The target is bacterial aspartate 1-decarboxylase, the enzyme that makes β-alanine from aspartate. The site combines strand residues with neighbouring loops and faces a helical minibinder of 92 residues.

Target sequence: MAYRKMLKSKIHRACVTQADLDYEGSITISPELLKAANILPYEAVNVWNITAGTRFETYAITGEKGSTDICVNGAAAHLVTPGDLVIIASFTQILEEDCAAHEPTVVFVDQFNRLKEIRPERIGVKNKIPCSA

Starting binder: NDELVRLYNALANVKVEGNRRAQAKVEKAITRALRRQGFSDQQIQQRIQQHLQRVREFERELRRRLHGRSEHEFEFEFRREMMERVEREFGQ

Here is the predicted structure of the unmutated complex.
């Protein structure tokens, strides 16, 4: 019986709004986005900075209700600049026999991190995308 | 428009926070974006300074309105209202 580390969810192309060196290492995300991405407070996440090409691991903390802020706290604040686009990804352990049915969740946001769409990302079915598409 | 809207909002936030290093980086990103749209260096500088002046004016207005409230409350309201202003002015 084996487990595989599988993508659980990602918040796709969210905008970093704040970087705070003077706080404990974490990433602050609104409760609305955490719920949409099925990410709990203190859950480990990977942050992939599309704009800067950096990446780091941290844990999520809950922002204020109604806020669209995404704040990178602590030493990782050196790896972002407000205005950067990031992917915030969560992973989980899936029993190998269940992996074929596993569908990660993708959360899409607008330029101000307001929730736009939640949809599954299907495993095992990929279409080639033309370079000029 | 989405890139510039995002960057103008980020510029407002880093300016009020006093984060000079981040401000310089965001201004550079705005400059690159406006250059791609064909603006001259003089036009770019003028647009950035106009936005920064509006941010300063709004900060003063909001601090008067929220006199006696916590810095945390000011930051929350600033970010919320600034986002709306940037969307109205630069969103289409």
């Amino acid at each position: 019986m084996a487990y595989r580390k599988m993508l659980k969810s990602k918040i796709h192309r969210a905008c970093v709004t704040q970087a705070d060196l003077d706080y404990e290492g974490s990433i602050t995300i609104s409760p609305e986005l955490l719920k949409a991405a099925n990410i709990l407070p203190y859950e480990a996440v990977n942050v992939w900075n599309i704009t800067a090409g950096t990446r780091f691991e941290t844990y999520a903390i809950t922002g204020e209700k109604g806020s669209t802020d995404i704040c990178v706290n602590g030493a990782a604040a050196h790896l972002v600049t407000p205005g950067d686009l990031v992917i915030i990804a969560s992973f989980t352990q899936i029993l190998e026999e269940d992996c074929a049915a596993h569908e990660p969740t993708v959360v899409f946001v607008d330029q101000f991190n307001r929730l736009k769409e939640i949809r599954p990302e299907r495993i095992g079915v990929k279409n080639k995308i033309p370079c000029s598409a | 428009n989405d890139e510039l809207v995002r960057l103008y909002n980020a510029l407002a936030n880093v300016k009020v926070e006093g984060n000079r290093r981040a401000q310089a980086k965001v201004e550079k990103a705005i400059t690159r974006a406006l250059r791609r749209q064909g603006f001259s260096d003089q036009q770019i500088q003028q647009r950035i300074q106009q936005h920064l002046q509006r941010v300063r004016e709004f900060e003063r207005e909001l601090r008067r309105r929220l006199h006696g409230r916590s810095e945390h409350e000011f930051e929350f309201e600033f970010r919320r209202e600034m986002m709306e202003r940037v969307e109205r002015e630069f969103g289409q």

At the outset, binder helix 1 meets target C15, P82, G83, L85, Q111 and F112, and helix 2 touches target T81. Helix 4 reaches target T17, Q18, the loop from E64 to D69, F112 and R114. All structures and outcomes here are computed by comparing modelled interfaces, not measured.

## Trial 1: Position 25

Binder K25, in helix 2, rests against target T81. Does the swap K25->Q improve, impair or maintain binding?

Prediction: It likely impairs binding. Glutamine is shorter and uncharged, and either difference could matter, but the variant has no reliable pose to inspect. K25 stays.

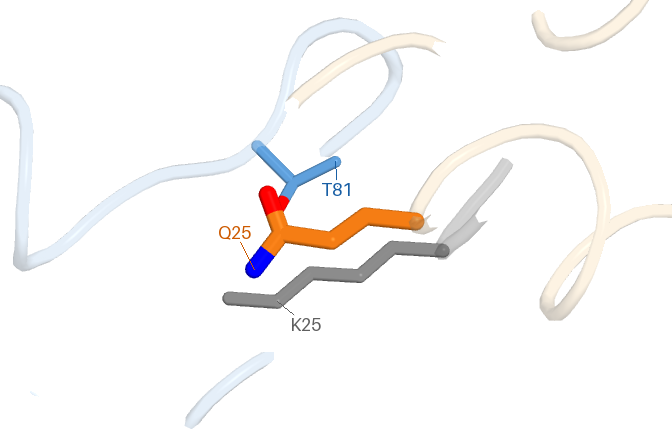
K25->Q beside target T81, with the old side chain gray, the new one orange and the target blue. In every panel, a dashed line is a polar contact in that particular model; the description keeps to bonds found in a majority of the models.

## Trial 2: Position 25 again

K25->N offers target T81 a smaller amide. How does this affect the favourability of binding?

Prediction: It goes down sharply, and the binder cannot be placed with confidence. Both amides lack lysine's charge, and the shorter fares worse, suggesting that reach counts here.

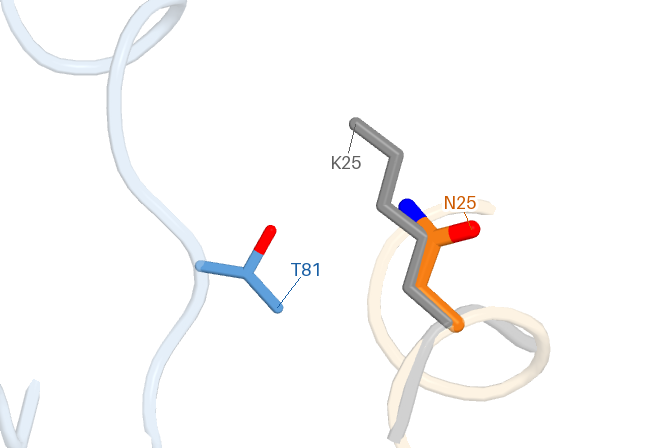
K25->N laid onto the earlier pose, near target T81.

## Trial 3: Positions 9 and 10

In binder helix 1, N9 touches target F112 and A10 touches target P82. Does N9->V/A10->V improve on the best design so far?

Prediction: No, modelled binding is on a par. Both valines keep those partners, and V10 also reaches target G83. Added nonpolar contact may offset valine's poor fit to helices, though the two swaps cannot be judged separately. Neither is kept.

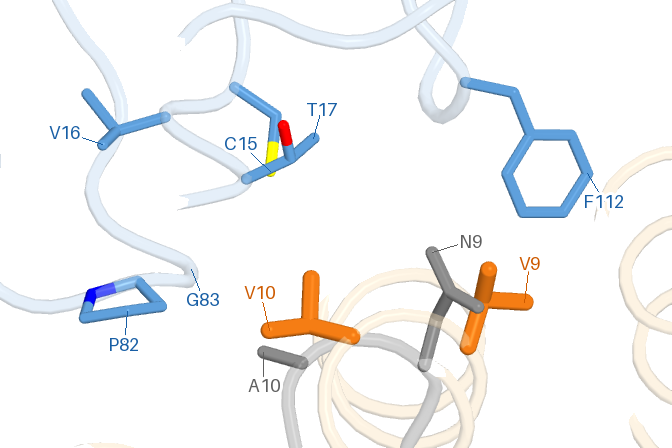
N9->V/A10->V with target residues including P82, G83 and F112.

## Trial 4: Position 76

Binder F76, in helix 4, lies against target E64 and S67. Is it true or false that F76->M would boost affinity?

Prediction: False; expected affinity stays level. Methionine keeps E64 but loses S67, while binder R79 gains packing against target D69. An aromatic ring seems dispensable, but with no advantage to the swap, F76 remains.

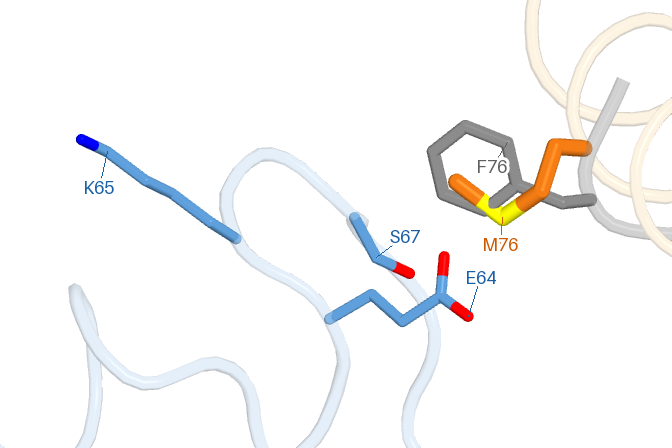
F76->M beside target E64, K65 and S67.

## Trial 5: Position 79

Binder R79, in helix 4, hydrogen-bonds to the backbone of target T17, leans on Q18 and forms a salt bridge with D69. Which way does R79->V move binding?

Prediction: Steeply downward, with no dependable pose. Valine is short and its side chain can form neither hydrogen bonds nor salt bridges, which probably explains the loss.

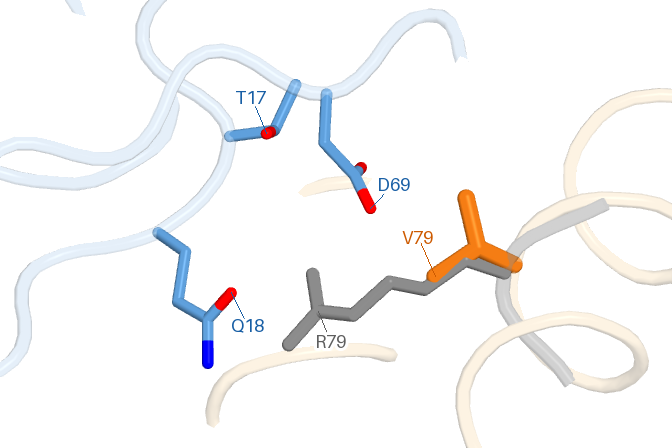
R79->V laid onto the earlier pose, with target T17, Q18 and D69.

## Trial 6: Position 83

One turn along helix 4, binder M83 touches target T68 and F112. Would you expect M83->I to improve, impair or maintain binding?

Prediction: It likely improves binding, and the swap is carried forward. Isoleucine touches the same residues, and binder R79 gains packing against target D69. That gain also accompanies the neutral F76->M, so contacts alone do not explain the result. A less flexible nonpolar side chain may pay a smaller price for settling into place.

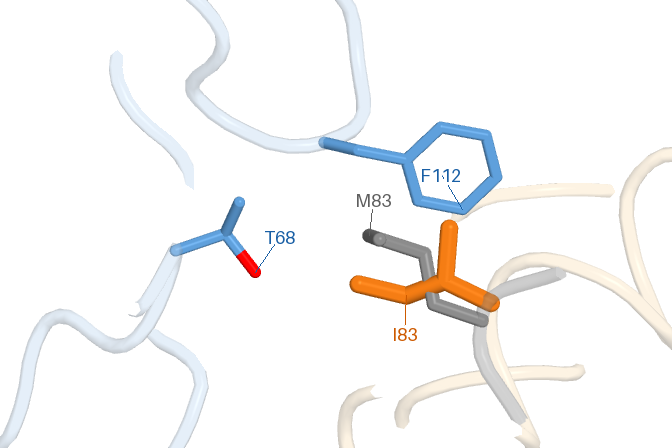
M83->I with target T68 and F112.

## Trial 7: Position 9

Binder N9 sits against the ring of target F112. What does N9->E do to the favourability of binding?

Prediction: It falls greatly, and no trustworthy pose emerges. Since valine is tolerated here alongside V10, the trouble may be glutamate's greater length or its negative charge beside an aromatic ring.

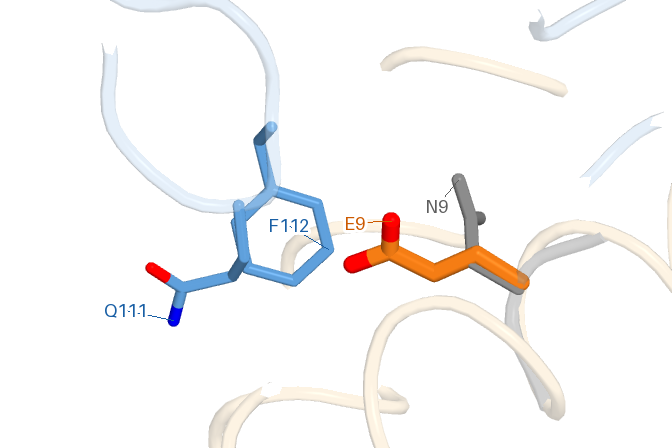
N9->E laid onto the earlier pose, near target Q111 and F112.

## Trial 8: Positions 2 and 87

Binder D2, in helix 1, touches target Q111. Binder E87, in helix 4, touches target F112 and forms a salt bridge with R114. Does D2->N/E87->M improve on the best design so far?

Prediction: No, computed binding declines severely, and the binder's placement is uncertain. Methionine cannot make the salt bridge, which is a plausible cause, but this trial isolates neither swap. The pair is dropped.

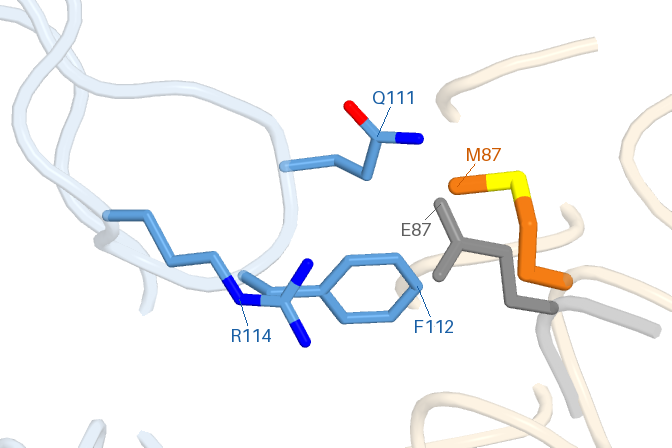
E87->M with target Q111, F112 and R114.

## Trial 9: Position 79 again

Binder R79 now hydrogen-bonds to target Q18, and both packs and pairs its charge with D69. True or false: would R79->Y raise affinity?

Prediction: False; expected affinity drops a long way, with no convincing pose. Tyrosine offers bulk and a hydroxyl, but a rigid, neutral ring apparently cannot replace a flexible cation beside D69.

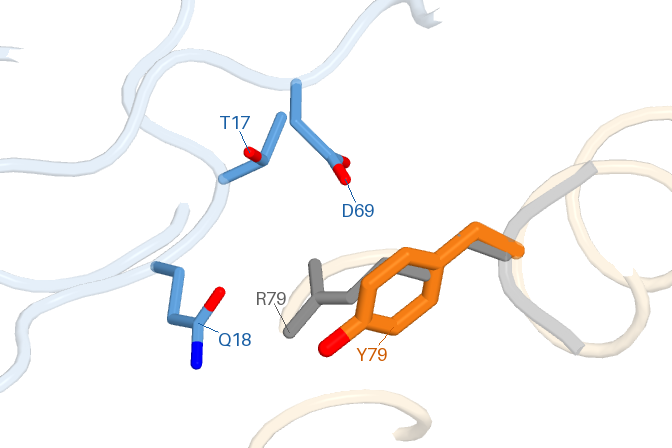
R79->Y laid onto the earlier pose, with target T17, Q18 and D69.

## Trial 10: Positions 2 and 22

Binder D2 rests on target Q111, while binder A22, in helix 2, only grazes target T81 and P82. In which direction does D2->N/A22->Q shift binding?

Prediction: Upward, and both swaps are kept. Q22 settles against P82, whereas N2 hardly reaches Q111. The longer side chain at 22 may fill a gap, though the credit belongs to the pair. Because N2 is acceptable here, E87->M becomes the likelier culprit in trial 8.

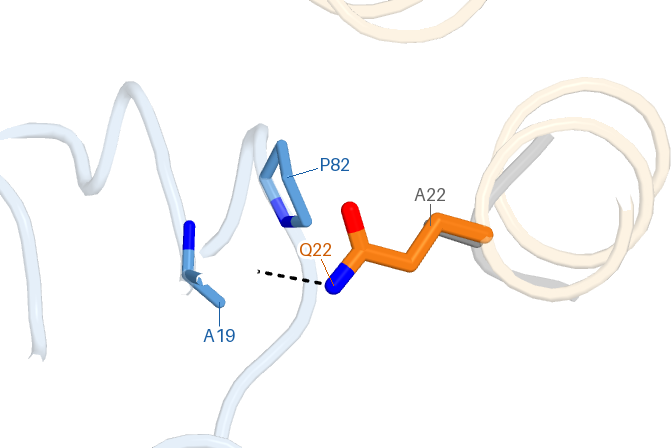
A22->Q beside target A19 and P82.

## Trial 11: Position 83 again

In the best design so far, binder I83 lies against target F112. Does I83->E improve, impair or maintain binding?

Prediction: It likely impairs binding, so I83 stays. Glutamate touches target T68 and F112, hydrogen-bonds to T68 and forms a salt bridge with R114. However, binder E87 loses its own bridge to R114 while gaining a hydrogen bond to target Q111, and binder F76 leaves target E64. The new bridge seems merely to replace an old one, at the cost of putting charge beside F112.

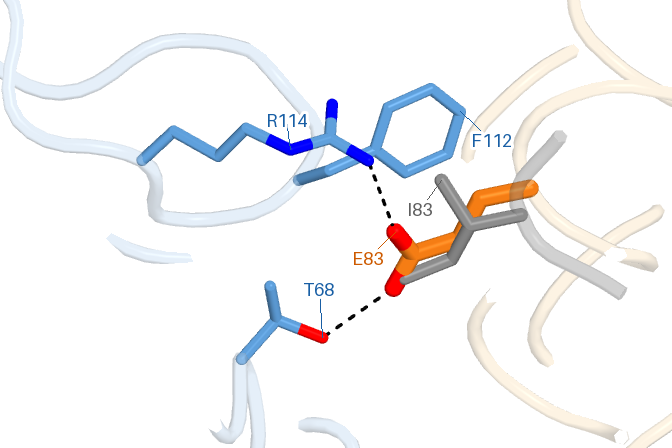
I83->E with target T68, F112 and R114.

## Trial 12: Position 5

Binder V5, in helix 1, also contacts target F112. How does the favourability of binding respond to V5->S?

Prediction: It goes up greatly, and S5 is carried forward. Serine keeps the F112 contact and hydrogen-bonds to target Q111, as binder N2 now does too. Target Q18 loses its contact with binder E17 and its hydrogen bond with binder R79. The small hydroxyl side chain probably lets helix 1 fasten onto Q111, outweighing those losses.

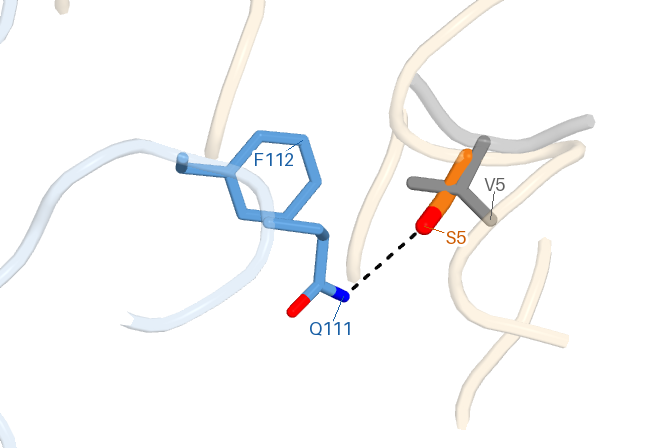
V5->S beside target Q111 and F112.

## Trial 13: Histidine at 79

Binder R79 now lies along target Q18 and retains its salt bridge with D69. Does R79->H improve on the best design so far?

Prediction: No, modelled binding declines. Histidine hydrogen-bonds to Q18 and D69 and packs against D69, but the salt bridge is gone. Those polar bonds may make this setback milder than with valine or tyrosine, yet all three point to a need for arginine's charge and reach.

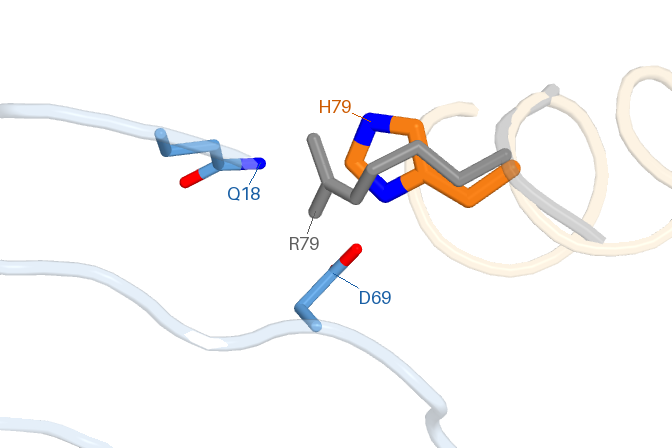
R79->H with target Q18 and D69.

## Trial 14: Position 6

Binder R6, in helix 1, contacts target C15, L85 and Q111 and hydrogen-bonds to the backbone of G83. Is it true or false that R6->K would boost affinity?

Prediction: False; computed affinity falls steeply, leaving the pose unresolved. Lysine preserves the charge, so what matters is probably arginine's broad, flat guanidinium group, which can pack and donate hydrogen bonds at once.

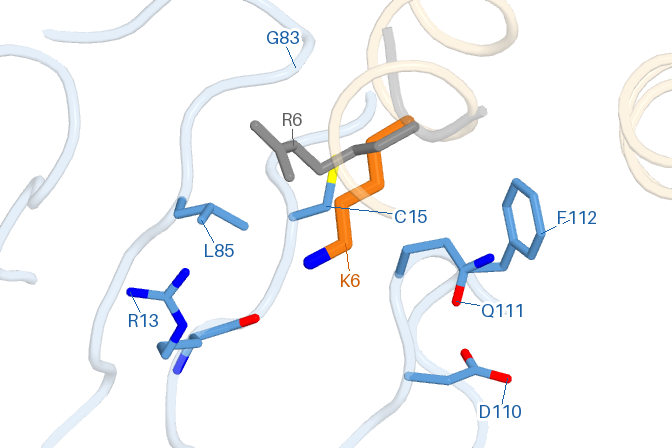
R6->K laid onto the earlier pose, with target residues including C15, G83, L85 and Q111.

## Trial 15: Position 7

Next along helix 1, binder L7 rests on target G83. Which way does L7->D take binding?

Prediction: Far downward. Aspartate scarcely meets G83, and hydrogen bonds vanish between binder S5 and target Q111 and between binder R6 and the G83 backbone. Leucine's nonpolar bulk appears to seat the helix so that its neighbours can bond.

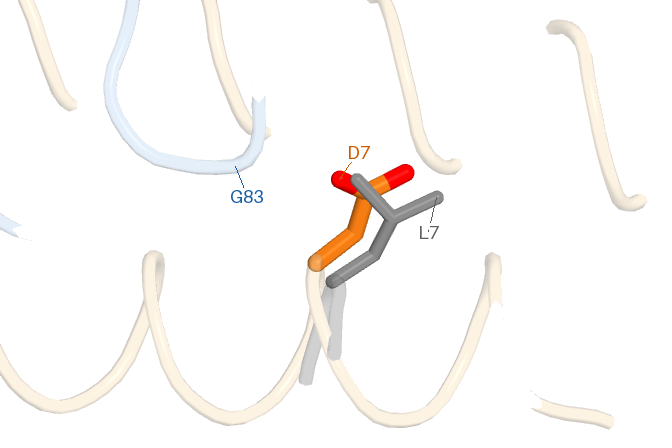
L7->D beside target G83.

## Trial 16: Position 21

Binder R21, in helix 2, makes no lasting contact with the target. Does R21->E improve, impair or maintain binding?

Prediction: It likely maintains binding, and R21 stays. Glutamate finds no steady partner either, although binder E17 regains target Q18 and binder I83 regains target T68. The charge reversal is presumably tolerated because it lies outside the working interface.

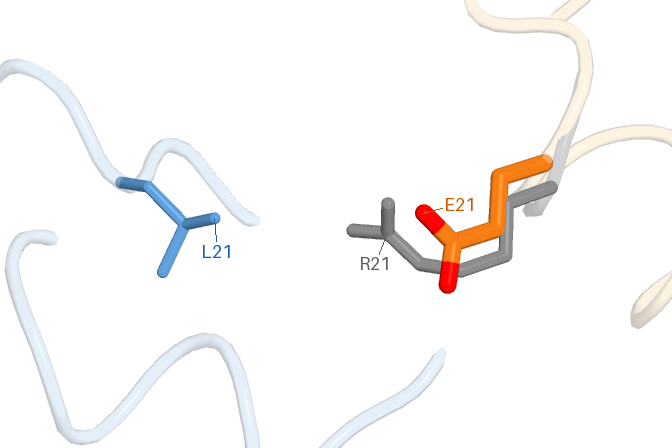
R21->E with target L21.

## What this target wants

The best design overall comes from trial 12. It carries D2->N/V5->S/A22->Q/M83->I and is predicted to bind far better than the start, with a confidently modelled interface.

Final binder: NNELSRLYNALANVKVEGNRRQQAKVEKAITRALRRQGFSDQQIQQRIQQHLQRVREFERELRRRLHGRSEHEFEFEFRREMIERVEREFGQ

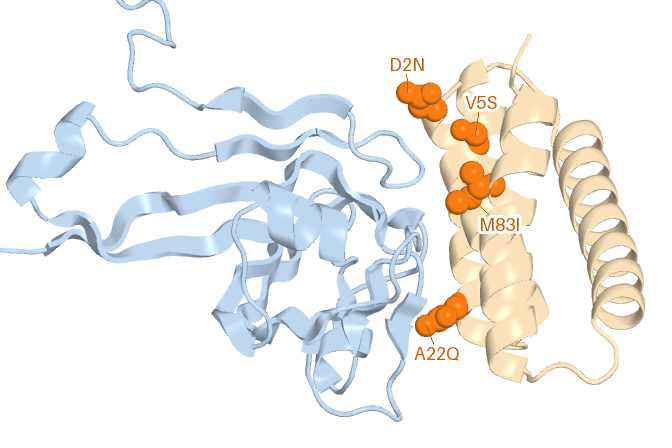
The final complex, with the target pale blue, the binder pale orange and side chains that differ from the start as orange spheres.

On binder helix 1, the predictions favour a small hydrogen-bonding serine at 5, which joins N2 in holding target Q111. They also favour arginine at 6 and nonpolar leucine at 7, both against target G83. On helix 2, they prefer a long lysine at 25 beside target T81. Glutamine at 22, tested only together with N2, ends up touching target P82 and bonding to the backbone of A19.

On helix 4, the predictions favour arginine at 79 for target D69, nonpolar isoleucine at 83 for target F112, and probably glutamate at 87 for target R114. Binder positions 10, 21 and 76 tolerate the swaps tried.

The predictions argue against acidic side chains at binder positions 7, 9 and 83, shorter amides at 25, and replacing R6 or R79. Neither a conserved charge nor an extra contact guarantees better predicted binding, so judge each swap by what happens to its neighbours as well.